Researcher: The target is a Uma2 family endonuclease from Megamonas hypermegale: AASDVYKRQEDGIHGAPDLVVEVLSFGTASRDRGKKKDAYEKAGVKEYWIVDTIRKSVEVYLNENNHFYLDNVYEYMTDEEIAENAALPDNDVNKVIVNNEIKVSICEGLVINLKDIFNKI

The starting antibody Fv, with VH and VL each numbered sequentially, is: VH: EVQLVESGGGLVQPGGSLRLSCAASGFNFRRGEMHWVRQAPGKGLEWVASIVVDAGVGYYADSVKGRFTISADTSKNTAYLQMNSLRAEDTAVYYCARARGREPGSLKNGFGYWGQGTLVTVSS VL: DIQMTQSPSSLSASVGDRVTITCRASQSIIYFLAWYQQKPGKAPKLLIYSADNLESGVPSRFSGSRSGTDFTLTISSLQPEDFATYYCQQTYYDGNTLTFGQGTKVEIK

Structure prediction before any mutation:
Amino acid sequence: AASDVYKRQEDGIHGAPDLVVEVLSFGTASRDRGKKKDAYEKAGVKEYWIVDTIRKSVEVYLNENNHFYLDNVYEYMTDEEIAENAALPDNDVNKVIVNNEIKVSICEGLVINLKDIFNKI
Amino acid sequence: EVQLVESGGGLVQPGGSLRLSCAASGFNFRRGEMHWVRQAPGKGLEWVASIVVDAGVGYYADSVKGRFTISADTSKNTAYLQMNSLRAEDTAVYYCARARGREPGSLKNGFGYWGQGTLVTVSS
Amino acid sequence: DIQMTQSPSSLSASVGDRVTITCRASQSIIYFLAWYQQKPGKAPKLLIYSADNLESGVPSRFSGSRSGTDFTLTISSLQPEDFATYYCQQTYYDGNTLTFGQGTKVEIK
């Protein structure tokens, strides 16, 4: 099942969390992208991540006026894959911009490297 | 250049089985996903199955779940669709397909590469 | 599952006409929508991805747009090679499924 790494403030019942992270399980993907996402959106959650451990990707949603907007999708590349990509001609349709780092929008200066999320098996 | 070539179609009786192959070249096969899309004669396109190649994990349309199995062999750069318990409504041209490139947000990409299709006819 | 309702099912048009095809998603798919062109006996060809991005090599007379769950493919000035069937496809992967619209056949008047 998905786990929520965001902790609630302990000093009482307050507003929505600033960041919610949901890790997909095979049986919960629709819920994490559907009803759960809608609930967090309406509650005013500022940033919502969906982590897909099969595709090794992170979808980042930002809340603007109670509406989640997909900000970016980050896809993990190993060092070997980065090297293969770099060897491709610059105009090859298979060459990608490598984007292994998530800049956490609610915490300026905080960067999460996908290697730290996915390289642990 | 990217190429996808399907094979293995043919005539089969209801309840029978077929295995389709999609031989791929011109890209890093283990990276990303491969897809099967079918089109019954005179009808529209229907997604059938997808595989995340590196993970070996398949996803299926409800109409084929439990009967079809998608797989991939990275040593041969080939995706497969094992079709069991075939029914008349499975009669279609079967295409393999792949999203353009490996860009960030590959979930949002359409299928930029298609094979020419292979015909499966399920008839008594 | 997300259903894609495409309209019209067919239309007749002349070379030079502006043609508009609409696809409605049964729930929010943000901009995870693609448009394809298919000619008889051929595989589909990607025209538009992410609702409004033109695929490489596709003529600029093709464009896509989104308003909420309504998506539109526009051909600004129809050419003889544009007579084909057009499909939309959601690529959101809700519940790990993809769906196509039922198609729009564009025929010469």

All structures and outcomes here are computed predictions, untested by experiment.

In the starting design, VL Ile30 rests against target Tyr61, while VL Tyr92 lies against target Arg33 and hydrogen-bonds to its backbone. True or false: VL I30N/Y92V costs some predicted binding.

Modeller: False; predicted binding is retained, and the starting design remains the current lead. The pose shifts, with VL Asn30 only grazing target Lys37 and Tyr61, and VL Val92 grazing Arg33. Neither original side chain seems essential here.

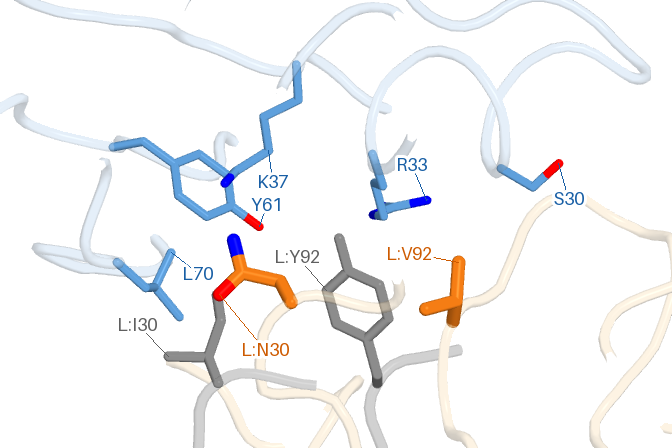
VL I30N/Y92V near target Arg33, Lys37 and Tyr61, with old side chains gray, new ones orange and target residues blue. In every panel, a dashed line is a polar contact in that particular model; the text counts only contacts that most of the models share.

Researcher: VL I30E/Y31R replaces the same isoleucine and its neighbour, which leans on target Leu70. Where does this variant land relative to the current lead?

Modeller: Above it in the predictions, so both mutations carry forward. VL Glu30 keeps contact with target Tyr61 and forms a salt bridge to Lys37, while VL Arg31 has no stable partner. VH Lys108 also gains a salt bridge to target Glu59. Charge pairing may explain the gain, though neither mutation is isolated.

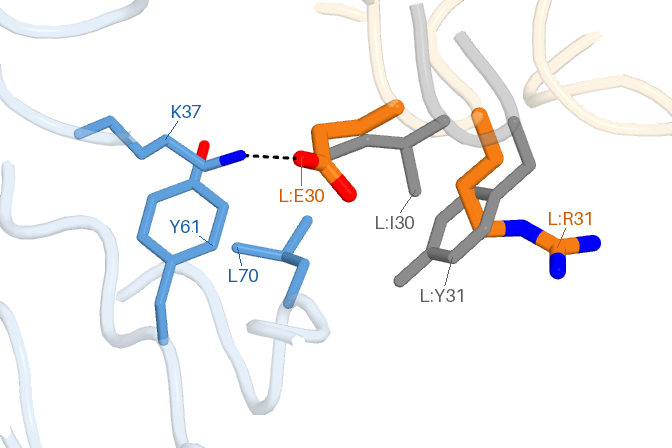
VL I30E/Y31R beside target Lys37, Tyr61 and Leu70.

Researcher: VH Leu107 skims target Glu75, and VH Lys108 pairs with target Glu59 but sits near the positive Arg33. How does VH L107H/K108Y compare with the current lead in affinity?

Modeller: It is predicted to outperform it and becomes the current lead. VH Tyr108 packs against and hydrogen-bonds to target Glu59, while VH His107 makes only glancing contacts. VH Pro104 settles onto target Val73 and Glu75, although VL Tyr92 loses a hydrogen bond to target Tyr61. Tyrosine plausibly satisfies the glutamate without repelling the arginine, but the credit belongs to the pair.

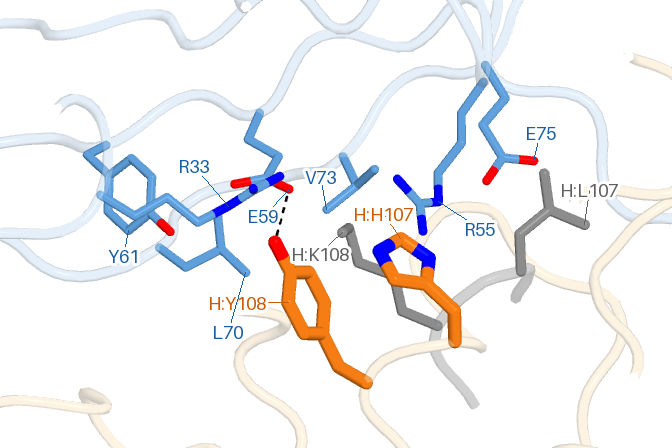
VH L107H/K108Y with target Arg33, Arg55, Glu59 and Glu75.

Researcher: VH Y108K with VL D94Y replaces that tyrosine at target Glu59 and an aspartate resting on target Ser30. True or false: this costs binding.

Modeller: True, predicted binding falls. VH Lys108 regains its salt bridge to target Glu59 but again approaches Arg33, and VL Tyr94 hardly reaches target Ser30. Renewed repulsion is a possible cause, as is the looser VL contact.

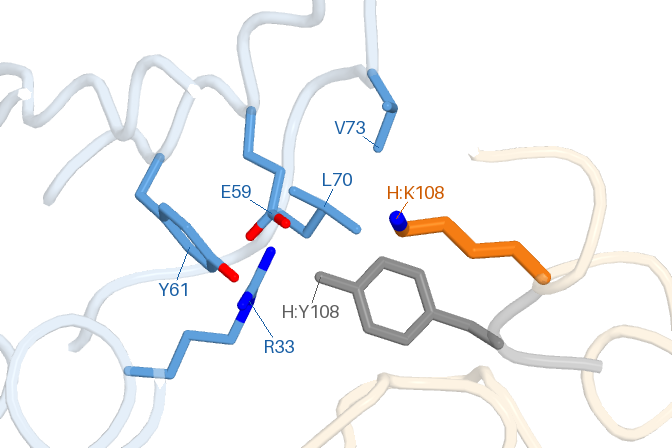
VH Y108K with target Arg33, Glu59 and Val73.

Researcher: VH Arg102 lies along a target loop, touching Val93 and Val96 and hydrogen-bonding to the backbone of Asp92, Lys95 and Ile97. VL Glu30 pairs with target Lys37. Where does VH R102Q with VL E30D land?

Modeller: On par in predicted binding, so the current lead stays. VL Asp30 preserves the salt bridge. VH Gln102 only brushes the loop, but VH Glu103 now contacts target Val96 and bonds to the Ile97 backbone, which may compensate.

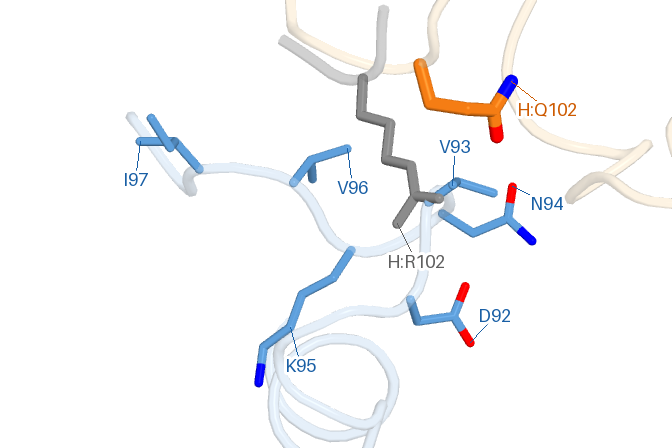
VH R102Q beside the target loop from Asp92 to Ile97.

Researcher: VH Arg31 forms a salt bridge with target Glu75 and touches Val96, while VL Tyr92 lies against target Arg33. I would like to know how VH R31S with VL Y92H compares in affinity.

Modeller: It is predicted to fall short of the current lead. VH Ser31 scarcely reaches target Val96, and VL His92 only skims target Arg33 and Tyr61. Since valine is tolerated at VL 92 in an earlier background, the missing salt bridge is the likelier cause.

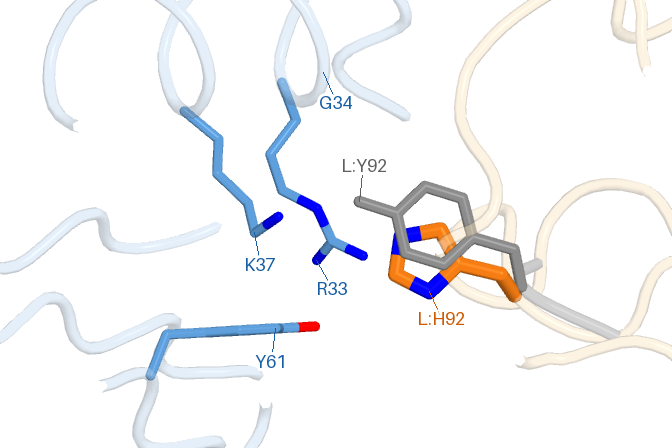
VL Y92H near target Arg33, Lys37 and Tyr61.

Researcher: VH Glu33 pairs with target Arg55, and VH Pro104 nestles among target Val73, Tyr74, Glu75, Ile97 and Asn99. True or false: VH E33D/P104N weakens binding.

Modeller: True, modelled binding weakens. VH Asp33 keeps the salt bridge, but VH Asn104 makes only faint contacts, and the backbone bond from VH Arg102 to target Ile97 disappears. This suggests that the proline ring both fills a hollow and holds CDR-H3 in shape.

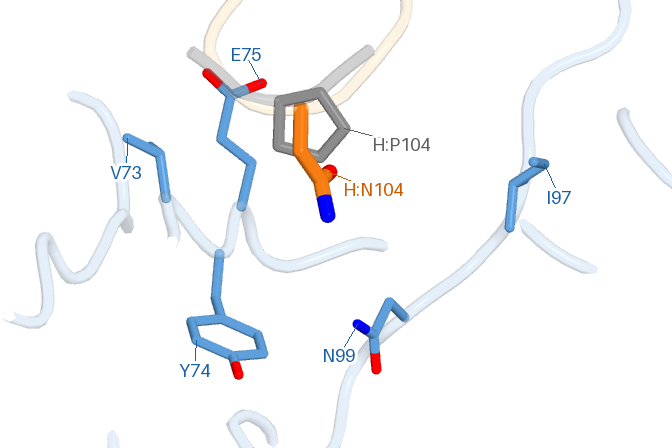
VH P104N with target Val73, Tyr74, Glu75, Ile97 and Asn99.

Researcher: VH His107 lightly touches target Arg55, Glu59 and Glu75, and VL Asn96 grazes target Ala29 and Arg55. Where does VH H107R with VL N96I land?

Modeller: Level with the current lead in the predictions, and it is not kept. VH Arg107 gains a salt bridge to target Glu75 and a hydrogen bond to Ser57, but presses against the like-charged Arg55, perhaps cancelling the benefit. VL Ile96 merely brushes target Phe26.

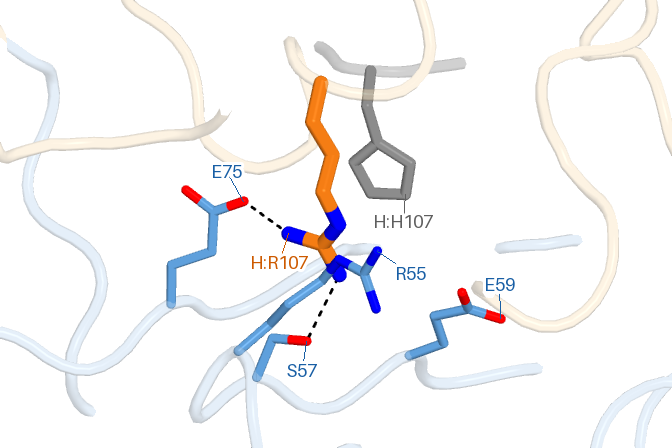
VH H107R among target Arg55, Ser57, Glu59 and Glu75.

Researcher: VH R31V/H107S replaces the arginine that holds target Glu75 and Val96, plus that loosely engaged histidine. How does its affinity compare?

Modeller: Its predicted affinity falls below the current lead's. The pose changes, with VH Val31 against target Glu81 and VH Ser107 hydrogen-bonded to target Glu75. VH Pro104 loses its packing on target Val73 and Glu75. The new bonds apparently cannot replace that packing and the salt bridge.

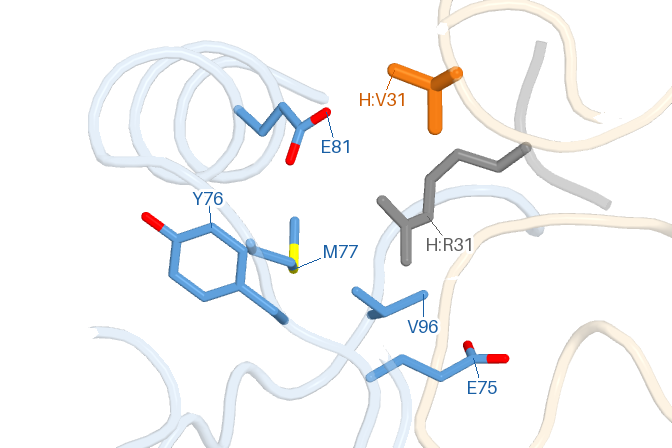
VH R31V with target Glu75, Glu81 and Val96.

Researcher: VL Tyr92 rests on target Arg33, and VL Gly95 just reaches target Ser30. True or false: VL Y92W/G95V costs binding.

Modeller: False; binding is expected to hold, leaving the current lead in place. VL Trp92 still lies against target Arg33, and VL Val95 remains marginal at target Ser30. Either broad aromatic ring probably gives the arginine a suitable surface.

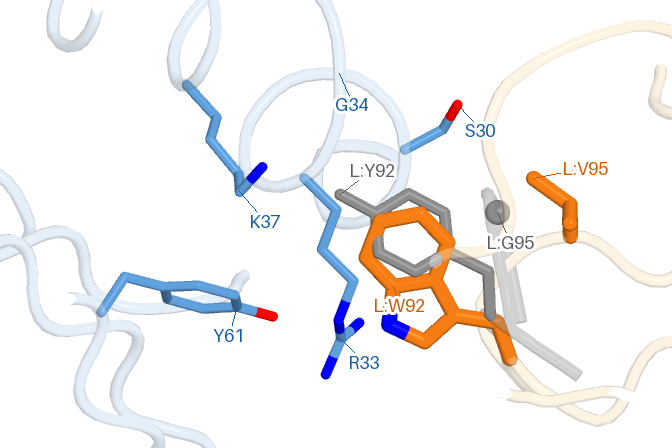
VL Y92W/G95V near target Ser30 and Arg33.

Researcher: VH R30T/P104G changes an arginine with no lasting target contact and the proline seated between target Val73, Glu75 and Ile97. Where does this variant land?

Modeller: Below the current lead in predicted binding. Neither new residue engages the target steadily, the binder moves, and the backbone bond to target Ile97 is lost. Glycine has neither proline's bulk nor its rigidity, so this fits the reading of the asparagine variant, though both carry a second mutation.

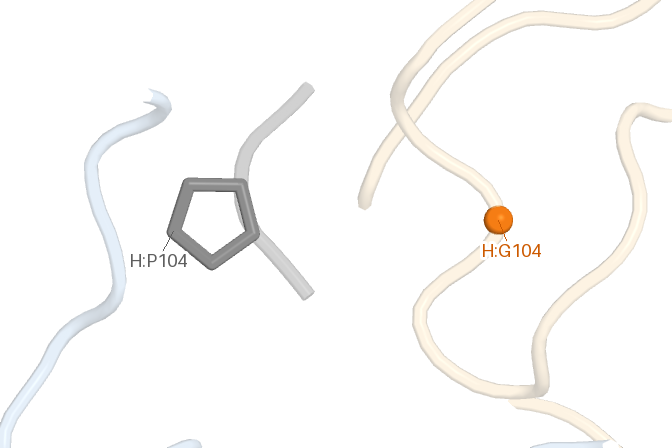
VH P104G, with the old binder laid onto the new pose and no target residue close enough to draw.

Researcher: VH Arg102 grips the target loop from Asp92 to Ile97, while VL Tyr93 skims target Arg33 and Arg55. How does VH R102V with VL Y93R compare in affinity?

Modeller: It closely matches the current lead in the predictions and is not adopted. VH Val102 sits against target Asn94 and Val96, so packing may substitute for the lost hydrogen bonds. VL Arg93 comes near the positive target Arg55 without an evident net penalty.

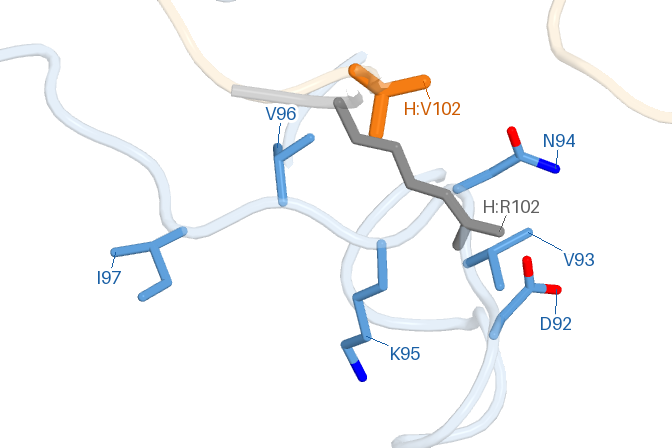
VH R102V beside target Val93, Asn94 and Val96.

Researcher: VH R102I with VL E30N replaces that same loop-binding arginine and the glutamate paired with target Lys37. True or false: some binding is lost.

Modeller: False; computed binding is about the same, and the current lead stands. VH Ile102 contacts target Asn94 and Val96, and VH Glu103 again bonds to the target Ile97 backbone. VL Asn30 trades the salt bridge for a hydrogen bond to the target Phe68 backbone. Both sites seem to accept alternative contacts.

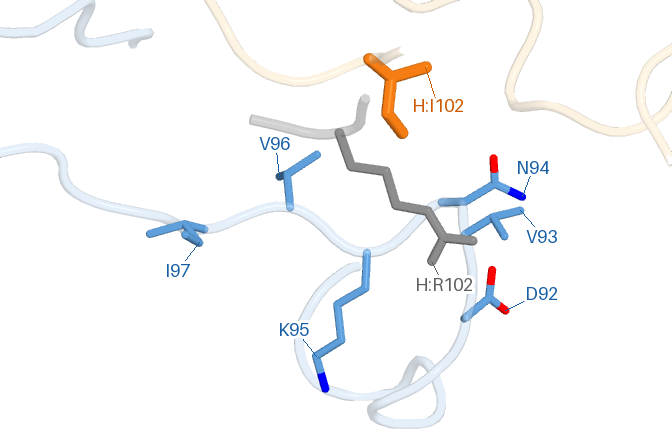
VH R102I with target Asn94, Val96 and Ile97.

Researcher: VH Tyr108 hydrogen-bonds to target Glu59, whereas VL Arg31 has no regular partner. Where does VH Y108K with VL R31Y land?

Modeller: Far below the current lead in predicted binding. In a shifted pose, VH Lys108 pairs with target Glu75 and VL Tyr31 returns to target Leu70. VH Glu103 approaches the like-charged target Glu75, and CDR-H3 loses contacts with target Val73 and Ile97. Undoing one mutation from each earlier gain seems to unseat that loop, but their shares cannot be separated.

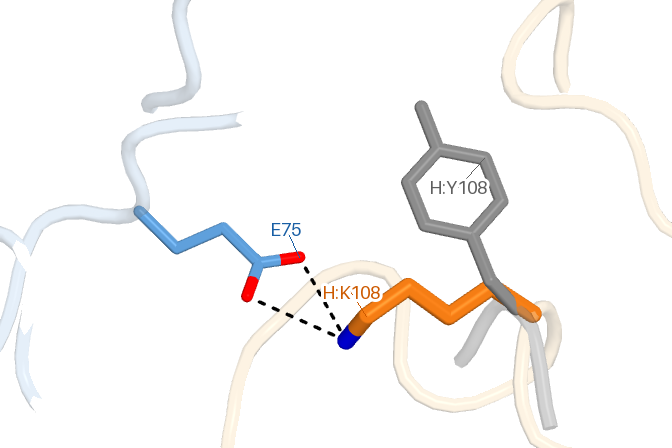
VH Y108K near target Glu75, with the old binder laid onto the new pose.

Researcher: Which design is best overall?

Modeller: The one carrying VL I30E/Y31R and VH L107H/K108Y. It is predicted to bind far better than the start, with moderate confidence in the modelled interface: VH: EVQLVESGGGLVQPGGSLRLSCAASGFNFRRGEMHWVRQAPGKGLEWVASIVVDAGVGYYADSVKGRFTISADTSKNTAYLQMNSLRAEDTAVYYCARARGREPGSHYNGFGYWGQGTLVTVSS VL: DIQMTQSPSSLSASVGDRVTITCRASQSIERFLAWYQQKPGKAPKLLIYSADNLESGVPSRFSGSRSGTDFTLTISSLQPEDFATYYCQQTYYDGNTLTFGQGTKVEIK

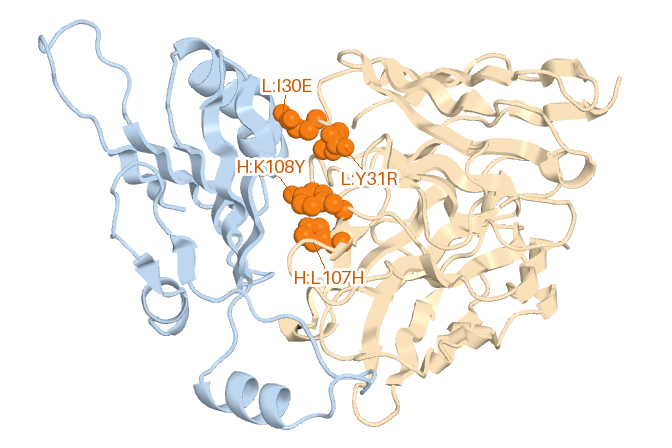
The whole final complex, with the target pale blue, the binder pale orange and side chains that differ from the start as orange spheres.

Researcher: What does this target want from a binder?

Modeller: Because the mutations come in pairs, individual preferences are inferences. The predictions favor a well-seated CDR-H3, with a rigid proline at VH 104 against target Val73 to Glu75, and a neutral, hydrogen-bonding tyrosine at VH 108 facing target Glu59. They also favor a long, positive side chain at VH 31 for target Glu75.

Around these, an acid at VH 33 meets target Arg55, and a large aromatic suits VL 92 beside target Arg33. VH Val52 and Val57 cover target Ile54, and VL Phe32 covers target Leu70, although no variant probes those three. VH 102 is permissive, and VL 30 accepts either acid or asparagine.

The predictions disfavor variants that replace VH Pro104, shorten VH Arg31 or put lysine back at VH 108, near target Arg33.